# A nanobody against a Chloroflexota YbjN domain

The site on this YbjN domain-containing protein from Chloroflexota posed a problem of mixed chemistry. A helix with exposed aromatic rings lay beside strands and loops rich in polar groups, so a binder had to cover greasy surface without stranding hydrogen-bonding partners. All structures and effects on binding described here came from computation rather than measurement.

Target sequence: MSELFDTLKSFFFNDEWFYIEVDDRPLLRLNHWGENGRFSCQAEINENQKIFYFYSYFPVNVPPEKRSQIAELITRINYGMRVGNFELDYEDGEVRFKTSIDVENVDLSQALVSNHVYANVWTMDRYLSALFAVIYGNISPQEAADQIEE

Starting nanobody: QVQLQESGGGLVQAGGSLRLSCAASEHISNLILDGWFRQAPGKEREFVAAISWGNGNTYYADSVKGRFTISRDNAKRTQYLQMSSLKPEDTAVYYCAALSLDEGSDYVGGFSYWGQGTQVTVSS

Modelled complex:
Amino acid sequence: MSELFDTLKSFFFNDEWFYIEVDDRPLLRLNHWGENGRFSCQAEINENQKIFYFYSYFPVNVPPEKRSQIAELITRINYGMRVGNFELDYEDGEVRFKTSIDVENVDLSQALVSNHVYANVWTMDRYLSALFAVIYGNISPQEAADQIEE
Amino acid sequence: QVQLQESGGGLVQAGGSLRLSCAASEHISNLILDGWFRQAPGKEREFVAAISWGNGNTYYADSVKGRFTISRDNAKRTQYLQMSSLKPEDTAVYYCAALSLDEGSDYVGGFSYWGQGTQVTVSS
Repeated sequence: MSELFDTLKSFFFNDEWFYIEVDDRPLLRLNHWGENGRFSCQAEINENQKIFYFYSYFPVNVPPEKRSQIAELITRINYGMRVGNFELDYEDGEVRFKTSIDVENVDLSQALVSNHVYANVWTMDRYLSALFAVIYGNISPQEAADQIEE
Repeated sequence: QVQLQESGGGLVQAGGSLRLSCAASEHISNLILDGWFRQAPGKEREFVAAISWGNGNTYYADSVKGRFTISRDNAKRTQYLQMSSLKPEDTAVYYCAALSLDEGSDYVGGFSYWGQGTQVTVSS
């Protein structure tokens, strides 16, 4: 395990997150309780490329008949994103929000970790209702995106 | 072993009302959503309604918006589906469901727990 991974663990410990280390991998599993719902998260270091990844997972896999609409929704939302992006796995309907930063030849500070983690979880939390509305509420992707961004 | 059990189904005339209940046999940890689905003969199971554990937001299929209301009583570990202005097209087996982040799961797929179903029949 690298100094980068120790920095992640130190951040989450100091910021009072409960996390579980995944054996033999530079990977943490966490949960986040947001204002609009709760969801799983992962924090990972790619040791070879020196990249910090953070993932928030939408709690419901998108059923096949809704995947094109969710693809449109996340495309509309992603266009305006300052940090990170939503991703849809077409094979199983998993939706996640990814933030990543390349820290090769750069120190990974506690502030960088904090900024990436909270930008990520606040974005997933903000858009939970739009994702649910398209999947379950039969709201068009454009209407769902407009309701959150207004 | 958590078990979900529906009740309150039956035969009702068009325009009538029914209240479905769904009780959990024990506490379910890390809940995300409670929901109802239905399946008519020869059709695929379809979404009816859901309620979020986070902020209490509710979601409804277009076919039931304005007629059905989902709610939850946490003290009784029971969720409800109040059905009004019922139509023959609402005839189906209704299933309650719960979605949780179970211990040892990193991903949330479809709903984790399902009831056995209760028949609702709406006569014209």

Numbering runs sequentially along each chain, not by an antibody scheme. Initially, the nanobody's L33, F47 and Y59 covered the target helix at F132 and Y136, while its I32, L99 and L101 met target R38, F39 and P59. Every mutation was in the binder, and each design was compared with the baseline, the best design up to that point.

## 1. N30D, I32T and F111L

N30D and I32T in CDR1, with F111L in CDR3, reduced predicted binding. I32 had rested against target R38 and P59, whereas N30 and F111 had only grazed the target. The variant could not be placed reliably, so its contacts offered no explanation.

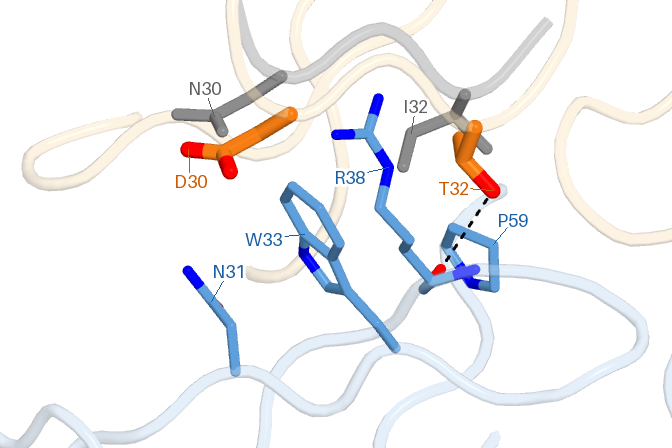
I32T and N30D near target N31, W33, R38 and P59, with old side chains gray, new ones orange and target residues blue. Throughout, dashed lines are the polar contacts of just the one model drawn; the text follows the consensus of the predictions, so the two can differ.

## 2. I32V

With I32V alone in CDR1, the modelled interaction became much stronger, giving a new baseline. Valine, one carbon smaller, still lay against target R38 and P59 and may have fitted more comfortably. The contacts did not explain the size of the gain, since several disappeared elsewhere, including a salt bridge from binder D106 to target R29.

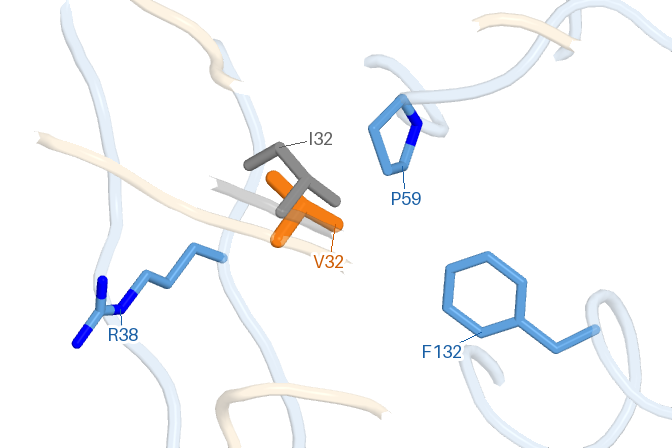
I32V with target R38, P59 and F132.

## 3. S52L, W53Y and E103R

S52L and W53Y in CDR2, with E103R in CDR3, improved predicted binding, and all three were kept. Serine had only brushed target N36, but leucine reached target F132. Y53 settled against target R38, where tryptophan had found no lasting contact; aromatic rings often pair well with arginine. Residue 103 had no stable partner before or after.

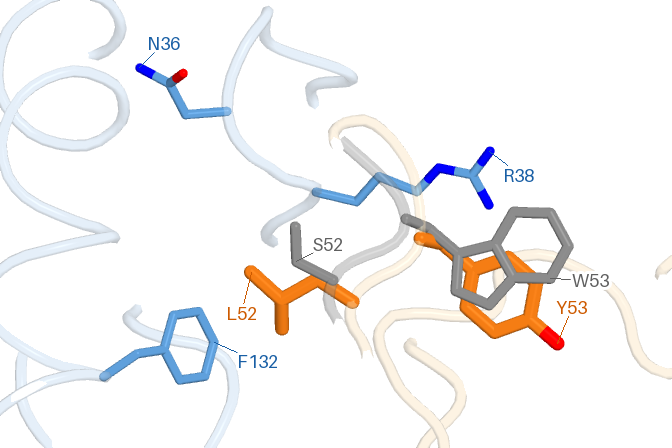
S52L and W53Y with target N36, R38 and F132.

## 4. L31E and L101Q

The design carrying L31E in CDR1 and L101Q in CDR3 ranked far lower. Residue 31 lost its backbone hydrogen bond to target R38, despite glutamate's complementary charge. L101 had covered target N31, R38 and F39; glutamine retained only F39 and added a hydrogen bond to target S40. That bond apparently did not repay the losses.

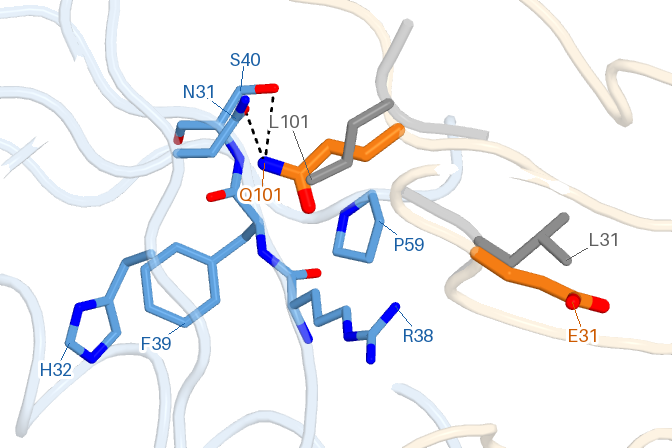
L101Q and L31E with target N31, H32, R38, F39, S40 and P59.

## 5. N30H and D102Y

Predicted binding was reduced by N30H in CDR1 and D102Y in CDR3. In the baseline, N30 hydrogen-bonded to target W33, whereas histidine made only glancing contact. D102 had skimmed target N31, and tyrosine found no partner. The missing hydrogen bond was a plausible cause.

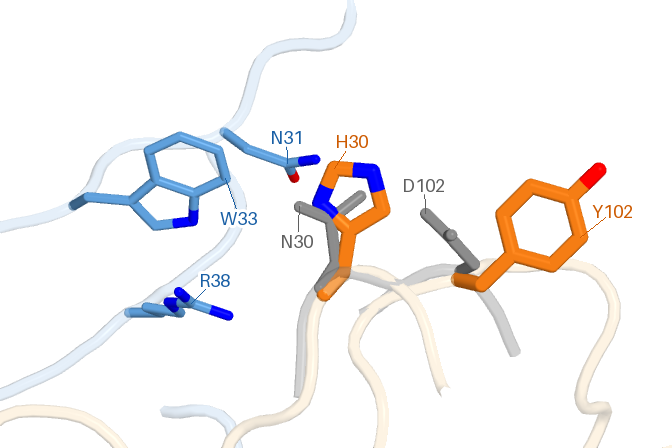
N30H and D102Y with target N31, W33 and R38.

## 6. N30K, Y53F, D102N and G109I

Combining N30K (CDR1), Y53F (CDR2), D102N and G109I (both CDR3) made the modelled interaction much weaker. Lysine also failed to bond to target W33. Phenylalanine lost the contact with target R38, hinting that tyrosine's hydroxyl helped position the ring. N102 held no lasting contact, and I109 leaned on target N61. The penalty could not be divided among the four.

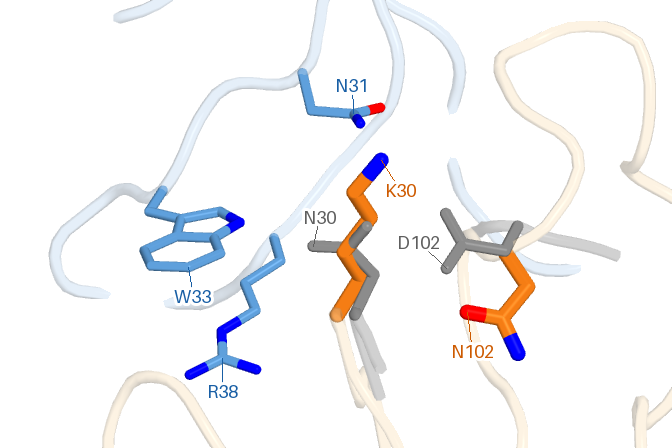
N30K and D102N with target N31, W33 and R38.

## 7. S105A

S105A in CDR3 left predicted binding essentially unchanged and was not kept. Serine had just reached target N61, and alanine made no persistent contact, so the hydroxyl seemed to contribute little in this baseline.

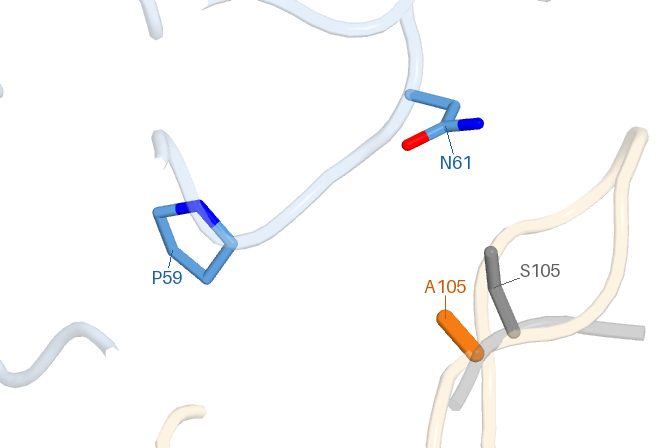
S105A with target P59 and N61.

## 8. L31F and G109A

With L31F in CDR1 and G109A in CDR3, the design ranked about level, and the baseline stood. F31 preserved the hydrogen bond to target R38, which used the binder's main chain and could evidently accommodate another hydrophobic side chain. A109 gave up only glycine's faint contact with target Y136.

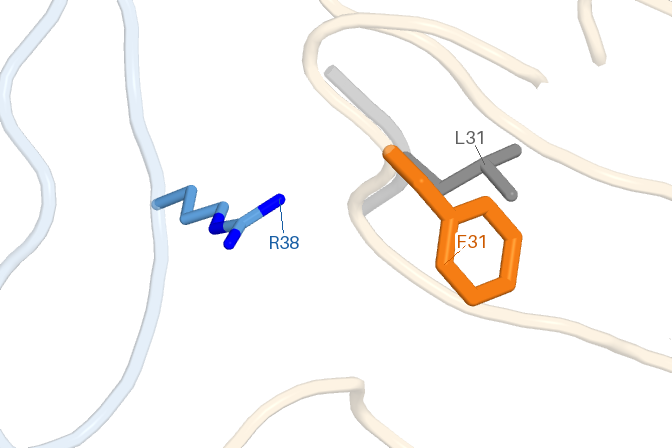
L31F with target R38.

## 9. L52S

The CDR2 reversion L52S made little difference to predicted binding, and leucine stayed. Serine left target F132 and again grazed target N36. Leucine's packing therefore seemed dispensable, pointing to W53Y or E103R as the source of the gain in design 3.

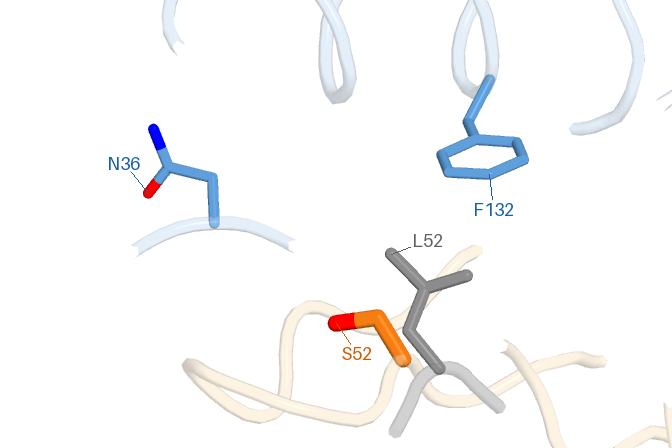
L52S with target N36 and F132.

## 10. L101I and G109Y

Two CDR3 mutations, L101I and G109Y, strengthened the modelled interaction and entered the baseline. Isoleucine covered target N31, R38 and F39 as leucine had. Y109 formed a backbone hydrogen bond to target Y136, which binder L33 now also touched. These additions suggested a better seat on the helix, although neither mutation was tested alone.

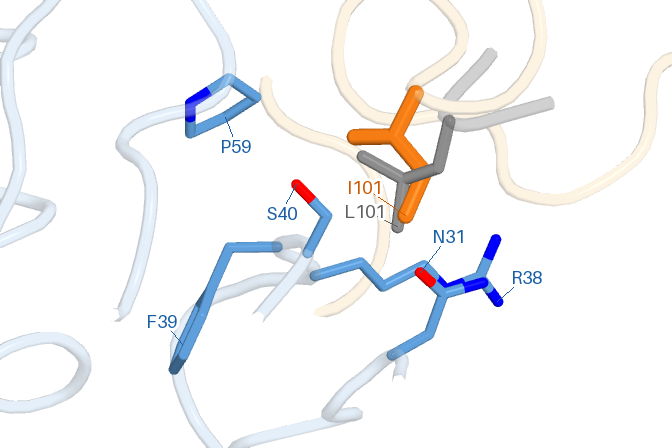
L101I with target N31, R38, F39, S40 and P59.

## 11. L31P, V32T, Y59V and Y109S

Predicted binding fell sharply with L31P and V32T (CDR1), Y59V (CDR2) and Y109S (CDR3). The backbone bond from residue 31 to target R38 vanished, as did that from residue 109 to target Y136. T32 traded packing on target P59 for packing and a hydrogen bond at R38. Binder Y59 had spanned target F132, A133, Y136 and G137, but the smaller valine reached only F132. Any of these losses may have mattered.

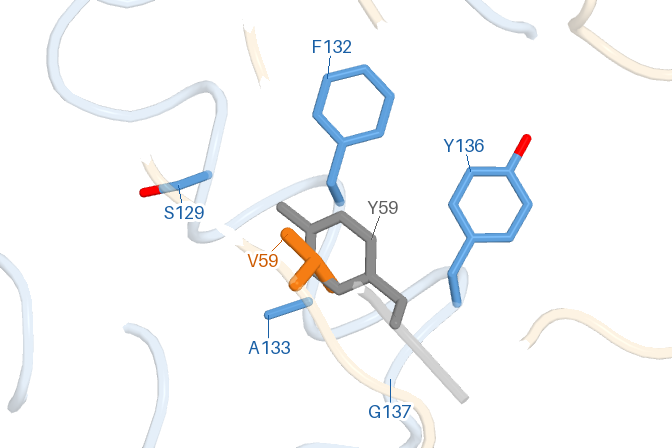
Y59V with target S129, F132, A133, Y136 and G137.

## 12. L52Q, N57A, I101L and V108D

L52Q and N57A in CDR2, with I101L and V108D in CDR3, ranked higher and became the baseline. Glutamine kept leucine's contact with target F132, while its amide added hydrogen bonds to target S129 and the backbone of target N36. Binder N55 also gained a main-chain bond to N36. Residue 101 kept its partners, and residues 57 and 108 remained marginal, making Q52 the likeliest, though unproven, contributor.

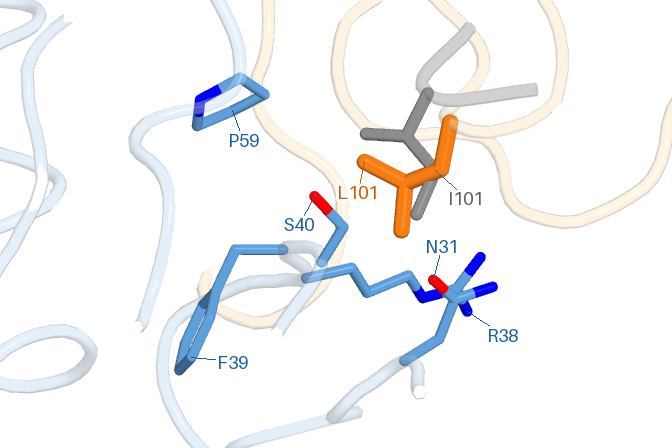
I101L with target N31, R38, F39, S40 and P59.

## 13. Q52L and L99A

The modelled interaction weakened greatly with Q52L in CDR2 and L99A in CDR3. Leucine still touched target F132 but could not make glutamine's two hydrogen bonds, and alanine no longer reached target P59. Bonds from binder N30 and N55 also disappeared, suggesting that the disturbance spread across the interface.

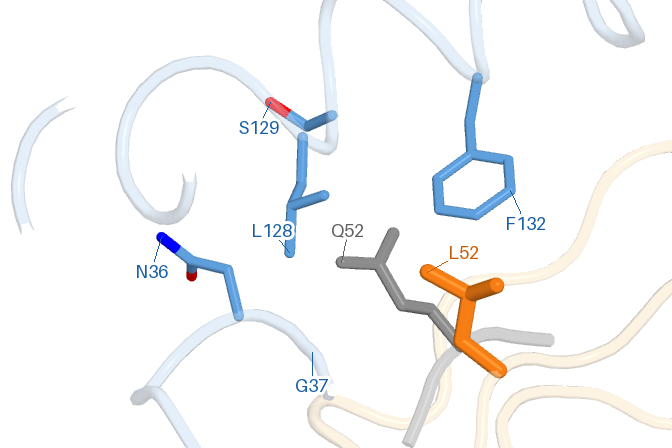
Q52L with target N36, G37, L128, S129 and F132.

## 14. Q52V, N55L and Y59Q

Three CDR2 mutations, Q52V, N55L and Y59Q, greatly reduced predicted binding. All three original residues had hydrogen-bonded to target S129, and binder Y59 had also covered the helix. No dependable pose emerged, so disruption of this network remained an inference.

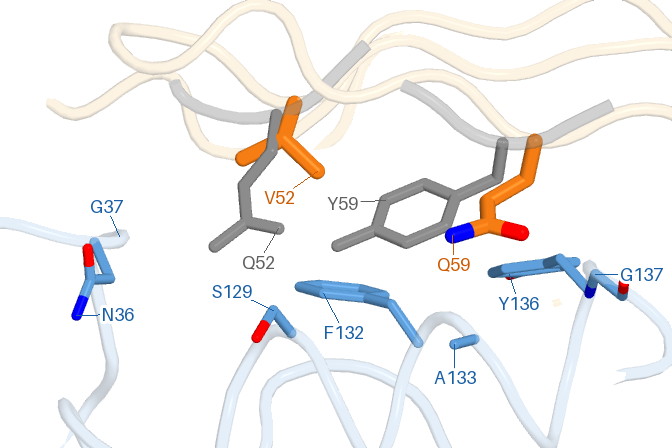
Y59Q and Q52V with target N36, G37, S129, F132, A133, Y136 and G137.

## 15. Y53D, Y59M, G110L and F111Y

Y53D and Y59M in CDR2, with G110L and F111Y in CDR3, ranked much lower. Binder Y53 had lain against target R38, and binder Y59 and F111 against target Y136, which G110 just touched. Losing two rings and adding bulk may have spoiled the fit, but the modelled pose was too uncertain to tell.

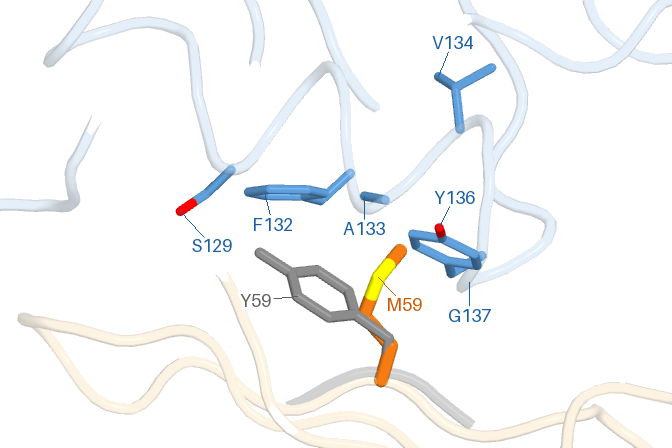
Y59M laid onto the baseline's pose, with target S129, F132, A133, V134, Y136 and G137.

## 16. Q52S, Y53W and Y109L

With Q52S and Y53W in CDR2 and Y109L in CDR3, predicted binding was reduced. Serine retained the bond to the target N36 backbone but lost target S129 and F132, and tryptophan only skimmed target R38. L109 preserved the backbone bond to target Y136, which implicated the CDR2 changes more strongly.

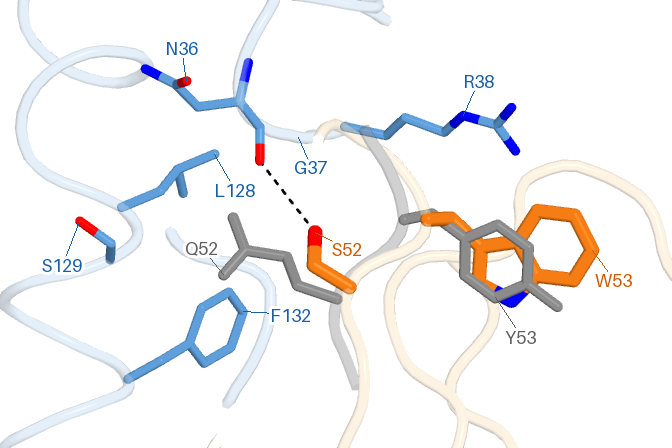
Q52S and Y53W with target N36, G37, R38, L128, S129 and F132.

## What the target wanted

Design 12 was best overall, ranking far above the start with a confidently modelled interface. It carried I32V, S52Q, W53Y, N57A, E103R, V108D and G109Y.

Final nanobody: QVQLQESGGGLVQAGGSLRLSCAASEHISNLVLDGWFRQAPGKEREFVAAIQYGNGATYYADSVKGRFTISRDNAKRTQYLQMSSLKPEDTAVYYCAALSLDRGSDYDYGFSYWGQGTQVTVSS

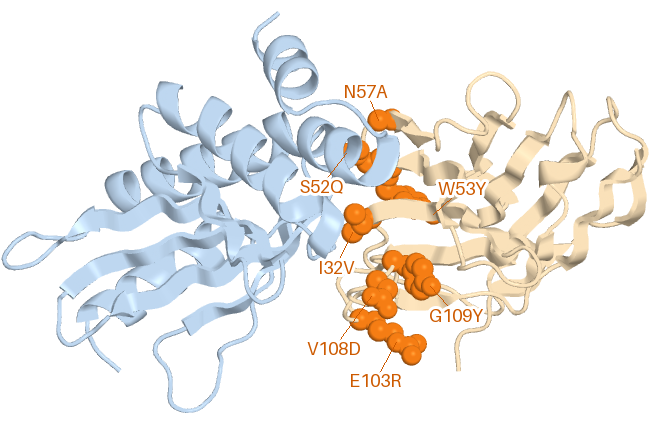
The final complex, with the target pale blue, the binder pale orange and side chains differing from the start as orange spheres.

Around target R38, F39 and P59, the predictions favored aliphatic binder residues: valine at 32, leucine at 99, and leucine or isoleucine at 101. Tyrosine at 53 also suited R38. At target F132 and Y136, they favored broad hydrophobic cover from binder L33, F47, Y59 and F111.

The favored polar groups had specific partners: binder N30 with target W33, binder Q52 and N55 with target N36 and S129, and framework D62 and K65 with target N138 and G137. Backbone bonds from binder positions 31 and 109 persisted with leucine or phenylalanine at the first, and tyrosine or leucine at the second.

The predictions disfavored designs that made the aliphatic contacts polar, replaced binder N30, Y53 or Y59, or stripped the amides from Q52 and N55. Most of that evidence came from combined mutations, and only I32V produced a predicted gain when tested alone.